# Fitting a minibinder to a Saccharopolyspora helix-turn-helix protein

A surface rich in arginine, glutamine and acidic residues is hard to grip, because its polar groups are already well served by water. A binder must replace the hydrogen bonds it displaces and find nonpolar surface to cover. Here that surface belongs to a helix-turn-helix domain-containing protein from Saccharopolyspora, and a 64-residue minibinder meets it with two helices.

Target sequence: MGVFVVCGDQRISAQRFRLLCGQRGYSYPDLARDLRKRGIVVTRSGIAELGRSPDSPVPHYAAELARVLKSSVGYLVGRDPQFLGKRFRDLYRERGCSLAALAEQLQRCRQVKVSVQYLQQLACCRNTNPRAEIVDGLAVLLATTPEYLNGCEDRPCRLGGSGRAAESGYGPVLG

Starting binder: MTEEELEKLFDAFSAFYYSLIRLMKENGVSKDLIDEVDRLFLEIFEEFDKMFIEIYKKKREEKQ

A model of the two together, with the target as the first chain:
Amino acid sequence: MGVFVVCGDQRISAQRFRLLCGQRGYSYPDLARDLRKRGIVVTRSGIAELGRSPDSPVPHYAAELARVLKSSVGYLVGRDPQFLGKRFRDLYRERGCSLAALAEQLQRCRQVKVSVQYLQQLACCRNTNPRAEIVDGLAVLLATTPEYLNGCEDRPCRLGGSGRAAESGYGPVLG
Amino acid sequence: MTEEELEKLFDAFSAFYYSLIRLMKENGVSKDLIDEVDRLFLEIFEEFDKMFIEIYKKKREEKQ
Repeated sequence: MGVFVVCGDQRISAQRFRLLCGQRGYSYPDLARDLRKRGIVVTRSGIAELGRSPDSPVPHYAAELARVLKSSVGYLVGRDPQFLGKRFRDLYRERGCSLAALAEQLQRCRQVKVSVQYLQQLACCRNTNPRAEIVDGLAVLLATTPEYLNGCEDRPCRLGGSGRAAESGYGPVLG
Repeated sequence: MTEEELEKLFDAFSAFYYSLIRLMKENGVSKDLIDEVDRLFLEIFEEFDKMFIEIYKKKREEKQ
């Protein structure tokens, strides 16, 4: 009988951890240093193991790690979604749509009022938890799904590749 | 410039920005100056958007 892998609250997603580090410009030594400044006993090699191992146990400092990476423990362990700014910007850039045009379309077509600056915060990965109505509206306007934008599905369309699906549906790969 | 080259430039710019803001906050730099750097980042971000959109437009025209 093989070892059962329990998904969720006891393991760190190496892929999500690597993504967060790349988005924040963190090397593993810098991340370890910043955690140590916060009173956490951690080594560079211990941090690197989180990015390498598919089954790392949730460390005792997971909450502080999430805080430094501007994320959540729920996202890090694969339980919760988090808006993926890279997927968002890749889509609107491919479609030739400016953030100003997108904000106008959200207001006009979906009755969702957001600023260009708000959309910029999504696209640059500063805001990773937009309201569901915003994600739904963006998904419609960009011909994708809320699940793709929130990292729950790797295919950008429900039926697989479209004429604009030259990029793979494997999600962002950083570093 | 290719899409891949532009993506590398954007990734480098973005990583630099986050590192800079982190260092500024760590060293007690005023909020006013941090906000000004943030404003400049968003202006440059918009220029990157224009460059990406233009590259994708050209690729579409060459293919169809």

All structures and binding changes described here are computational predictions, not observations. Each step makes one or two swaps in the parent, meaning the best binder so far.

## The central faces of both helices

Problem: What happens to binding in the Y18H+L42Y variant?

Solution: It is predicted to go up, and this variant becomes the parent. On helix 1, H18 keeps the tyrosine's contacts with target Q23, R24 and R126 and its hydrogen bond to the target's C124 backbone. On helix 2, Y42 still lies against target Q120, adds a backbone hydrogen bond with it and reaches target V116. This step cannot apportion the credit.

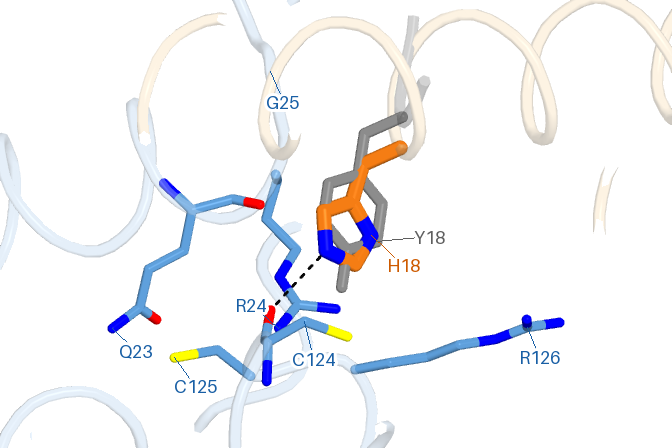
Y18H beside target Q23, R24, C124 and R126, with the old side chain gray, the new one orange and target residues blue. Each close-up shows one of several predicted models, with close polar atoms joined by dashes; the text counts only contacts that most of the models share.

Problem: Does A15S+D49A make this a weaker binder?

Solution: Yes, it is predicted to be far weaker. In the parent, A15 only grazes target G22 and G25, while D49 hydrogen-bonds to target Y92 and forms a salt bridge with target R93. Losing that carboxylate is a plausible cause, but two residues change and the variant cannot be placed reliably on the target.

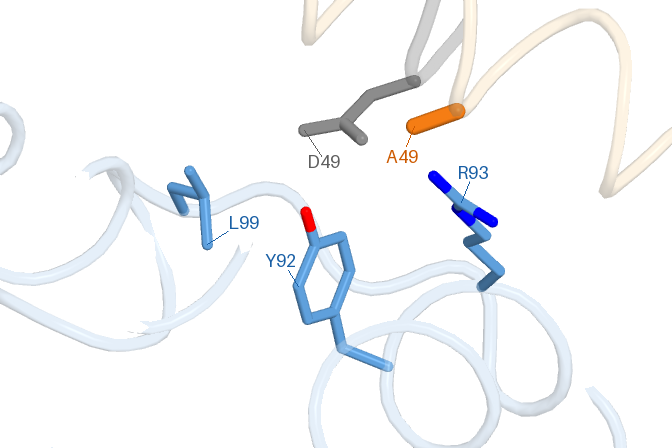
D49A with target Y92, R93 and L99.

## Along helix 2

Problem: Is Y56R likely to gain or lose affinity?

Solution: It is expected to lose a great deal. Binder Y56, late in helix 2, rests against target R93 and E94. Arginine keeps those contacts and adds salt bridges to target D90 and E94, plus a hydrogen bond to the D90 backbone. These polar links may be poor compensation for an aromatic ring, especially with a positive charge now beside R93.

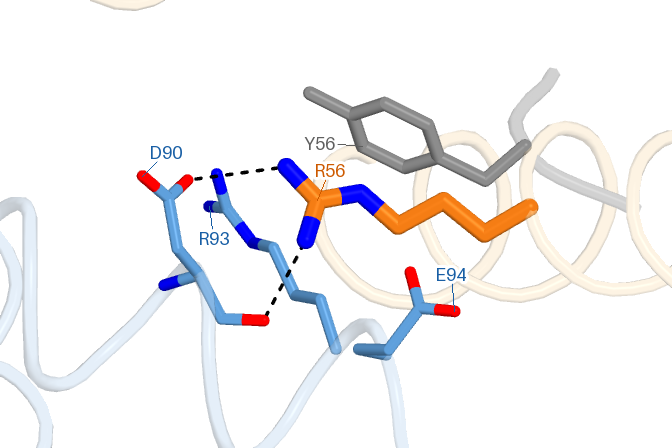
Y56R with target D90, R93 and E94.

Problem: How does binding respond to Y42Q?

Solution: It is predicted to go down. Glutamine preserves the contacts with target Q120 but trades target V116 for Q117, and binder H18 loses its hydrogen bond to target C124. A broad ring may cover this patch better than a flexible amide.

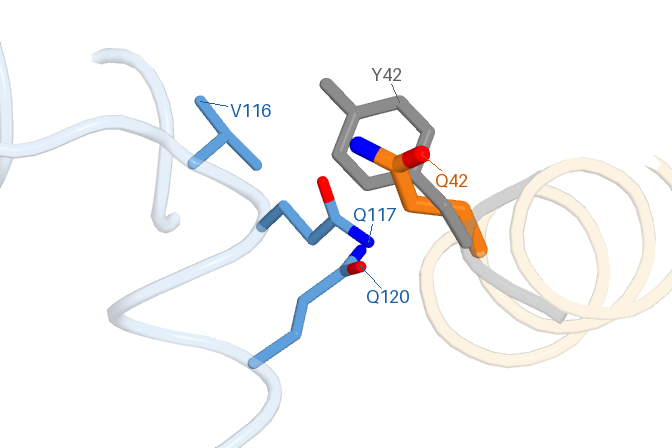
Y42Q with target V116, Q117 and Q120.

Problem: Might E46D+F48Y weaken the binder?

Solution: Predicted binding is about equivalent, and the parent stays. Shortening binder E46 removes a marginal contact with target Q120, while either ring at binder position 48 only brushes target R93. Both positions seem peripheral, which would explain their tolerance.

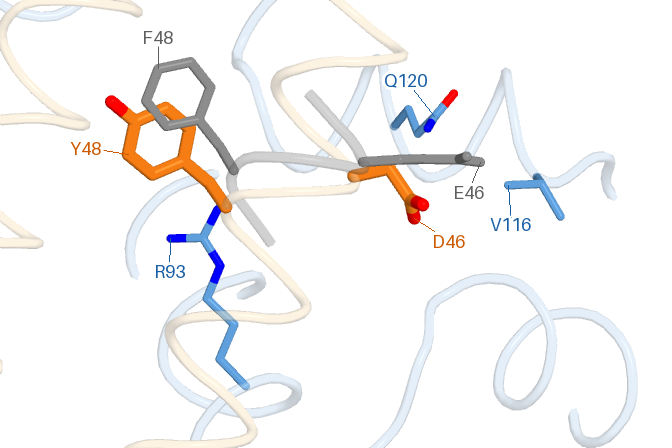
E46D+F48Y with target R93, V116 and Q120.

Problem: Should F52Y gain or lose affinity?

Solution: It is expected to lose affinity. Both rings lie against target R93, so the local contacts do not explain the result. Farther away, binder E7 and D11 lose salt bridges to target R89, perhaps because the added hydroxyl disturbs how the helices sit.

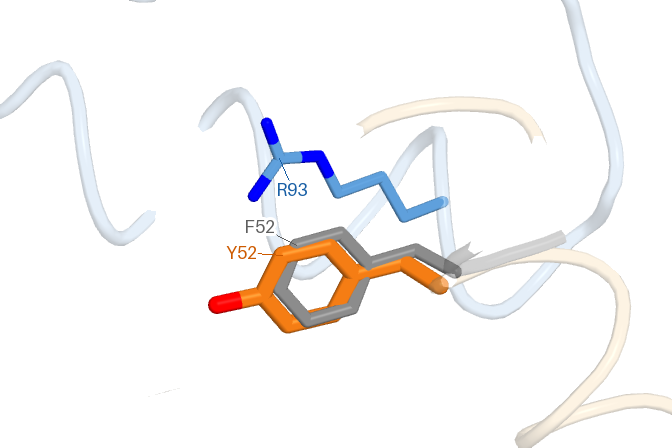
F52Y with target R93.

## The target's loop and the aromatic face of helix 2

Problem: What does S19R do to binding?

Solution: Modelled binding goes up, and the swap joins the parent. Binder S19, on helix 1, scarcely reaches target R24 and G25. The longer arginine lies against G25, a loop residue, and hydrogen-bonds to its backbone. Glycine leaves its backbone accessible, which probably suits a long hydrogen-bond donor.

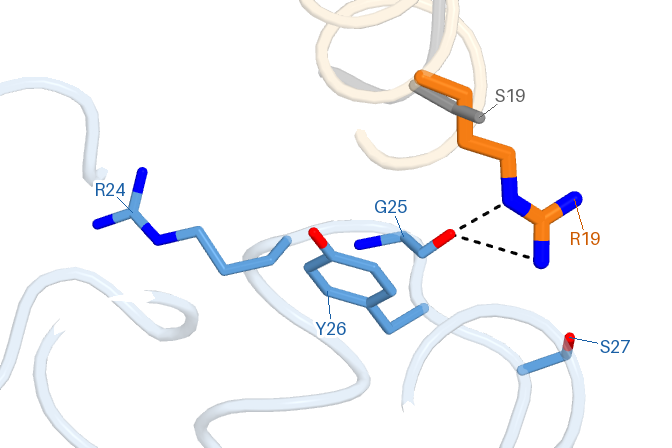
S19R with target R24, G25, Y26 and S27.

Problem: With R19 now in the binder, does Y56R weaken it?

Solution: Yes, the prediction is a weaker binder. Arginine forms a salt bridge with target E94 but gives up the tyrosine's packing against target R93 and E94. Since the swap also lost when that packing survived, the ring itself appears to matter.

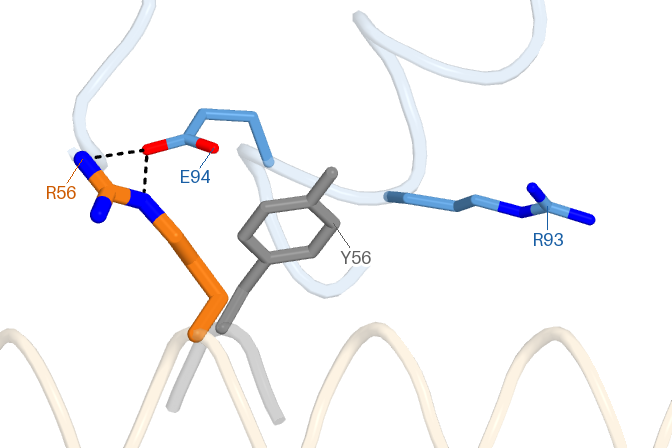
Y56R with target R93 and E94.

Problem: Would F52N+Y56G raise or lower affinity?

Solution: It is predicted to lower it sharply. Binder N52 still touches target R93, but G56 makes no lasting contact. Removing both rings probably uncovers much of R93, and glycine may also loosen helix 2, although the two swaps cannot be judged separately.

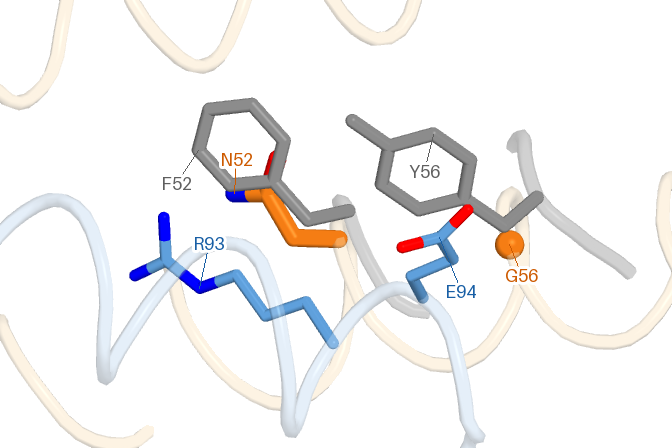
F52N+Y56G with target R93 and E94.

Problem: What happens to binding with F45L?

Solution: It is predicted to rise, and L45 is carried forward. Leucine keeps the phenylalanine's contacts with target A123 and C124 and adds target Q120, while binder Y42 now reaches C124 too. The smaller, branched side chain may let helix 2 settle more snugly. The gain comes even though binder R19 and R22 lose hydrogen bonds to target G25.

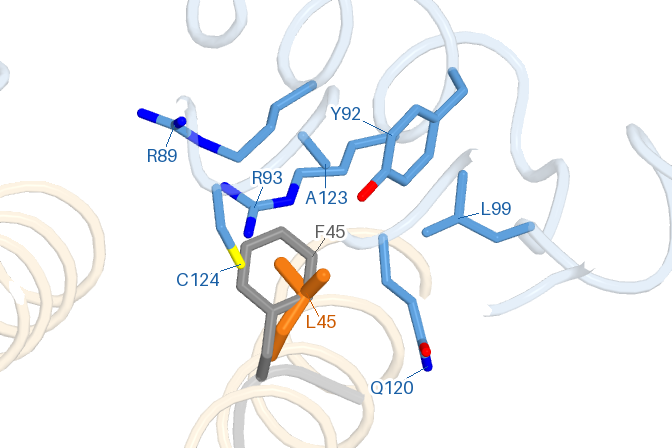
F45L with nearby target residues including Q120, A123 and C124.

## Around the target's arginines

Problem: Could you tell me whether F10Y+I21D weakens binding?

Solution: It does, according to the prediction. Binder Y10 rests on target R89 as phenylalanine did, and binder D21 turns a faint contact with target R126 into a salt bridge. Meanwhile, binder Y42 loses contact with target C124. Making two hydrophobic helix 1 positions more polar may cost more than the bridge returns, but neither swap can be singled out.

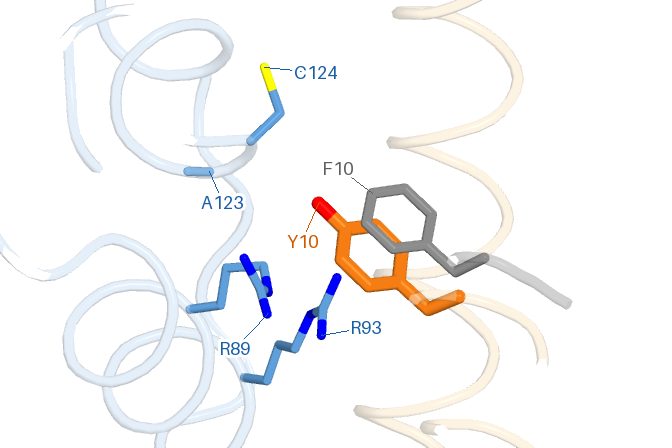
F10Y with target R89, R93, A123 and C124.

Problem: Is H18Y likely to gain or lose affinity?

Solution: Neither, as predicted affinity roughly holds, and the parent keeps H18. Here histidine hydrogen-bonds to the backbones of target Q23 and C124. Tyrosine keeps the C124 bond and makes others to target R24 and R126. Either polar ring seems adequate, suggesting that L42Y drove the first step's gain, though the binder has changed since then.

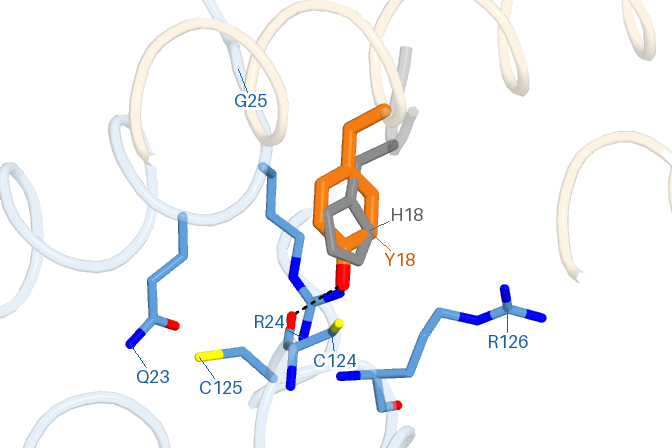
H18Y with target Q23, R24, C124, C125 and R126.

Problem: How does binding fare with Y17K?

Solution: It is expected to fall. Binder Y17 both lies against target R126 and hydrogen-bonds to it. Lysine does neither and brings a positive charge close to that arginine, so lost packing and repulsion probably both contribute.

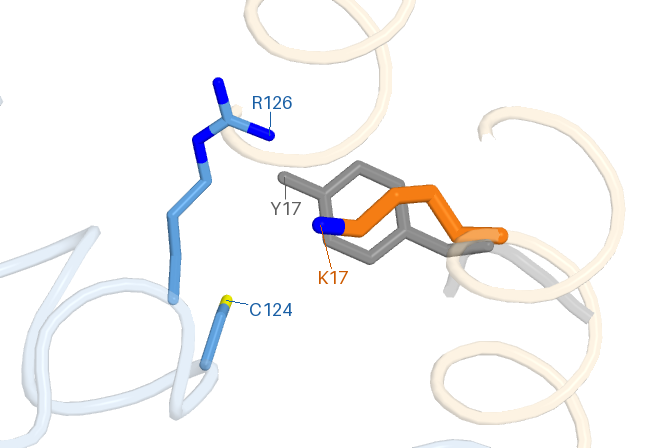
Y17K with target C124 and R126.

Problem: Is the F10E+D49W variant a weaker binder?

Solution: Yes, predicted binding is far weaker. The swaps remove the ring lying on target R89 and the carboxylate that engages target Y92 and R93. Bulky tryptophan cannot replace that salt bridge, but no dependable bound structure emerges, so the new contacts and each swap's share remain uncertain.

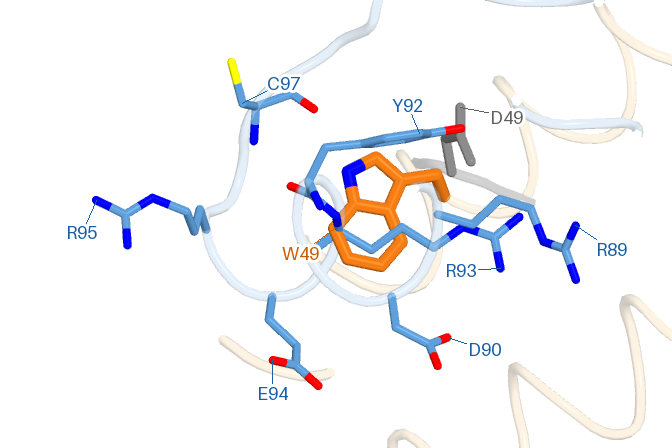
D49W, with the variant laid onto the parent's pose, near target R89, Y92, R93 and E94.

Problem: Does R22S stand to gain or lose affinity?

Solution: It is predicted to lose affinity. Binder R22 hydrogen-bonds to the target's R24 backbone and to target Y26, against which it also rests. Serine instead bonds to target K70, which may reflect a shifted pose. It is probably too short to preserve the arginine's contacts.

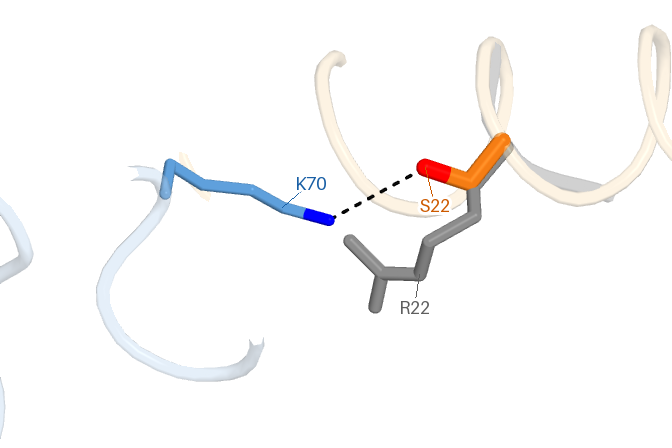
R22S near target K70, with the parent laid onto the variant's pose.

Problem: What becomes of binding with D49S?

Solution: It is predicted to drop steeply. Serine hydrogen-bonds to target R93 but loses the salt bridge and the contacts with target Y92. Binder Y42 and L45 also lose their packing against target C124. This single swap supports the inference that losing aspartate contributed to both earlier setbacks involving position 49.

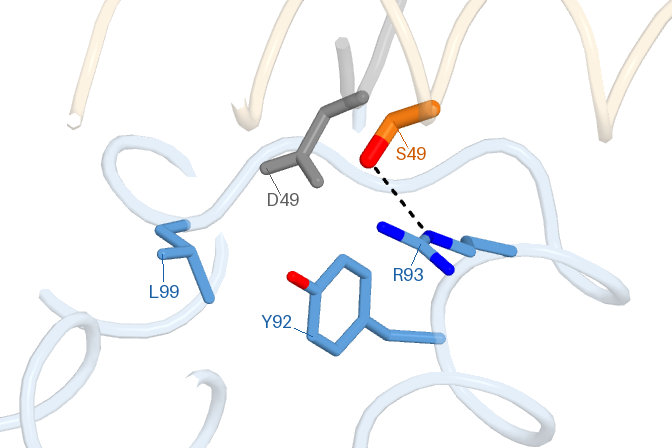
D49S with target Y92, R93 and L99.

## The whole interface

The best design carries Y18H+S19R+L42Y+F45L. It is predicted to bind far better than the starting design, and its interface is modelled with confidence.

Final binder: MTEEELEKLFDAFSAFYHRLIRLMKENGVSKDLIDEVDRLFYEILEEFDKMFIEIYKKKREEKQ

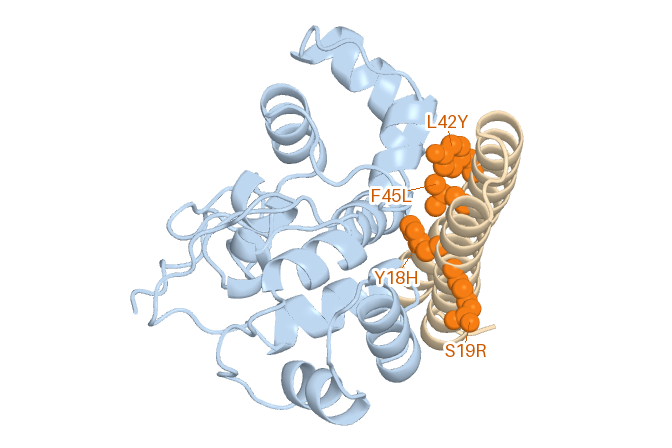
The final complex, with the target pale blue, the binder pale orange and the side chains that differ from the start as orange spheres.

On helix 2, the predictions favor aspartate at 49 to engage target Y92 and R93, with phenylalanine at 52 and tyrosine at 56 covering the same arginine. They also favor tyrosine at 42 and the compact leucine at 45 against target Q120 and C124. Binder positions 46 and 48 tolerate the conservative pair of swaps tried.

On helix 1, they favor tyrosine at 17 against target R126, and histidine or tyrosine at 18 to bond with the target's backbone. Arginine is preferred to serine at both 19 and 22: in the final model, binder R19 forms a salt bridge with target D30, and binder R22 engages target R24 and Y26.

The predictions argue against replacing binder D49, placing positive charges at 17 or 56, or adding a hydroxyl at 52. On this charged surface, a new salt bridge does not by itself improve predicted binding, and rings that lie against the target's arginines are worth keeping.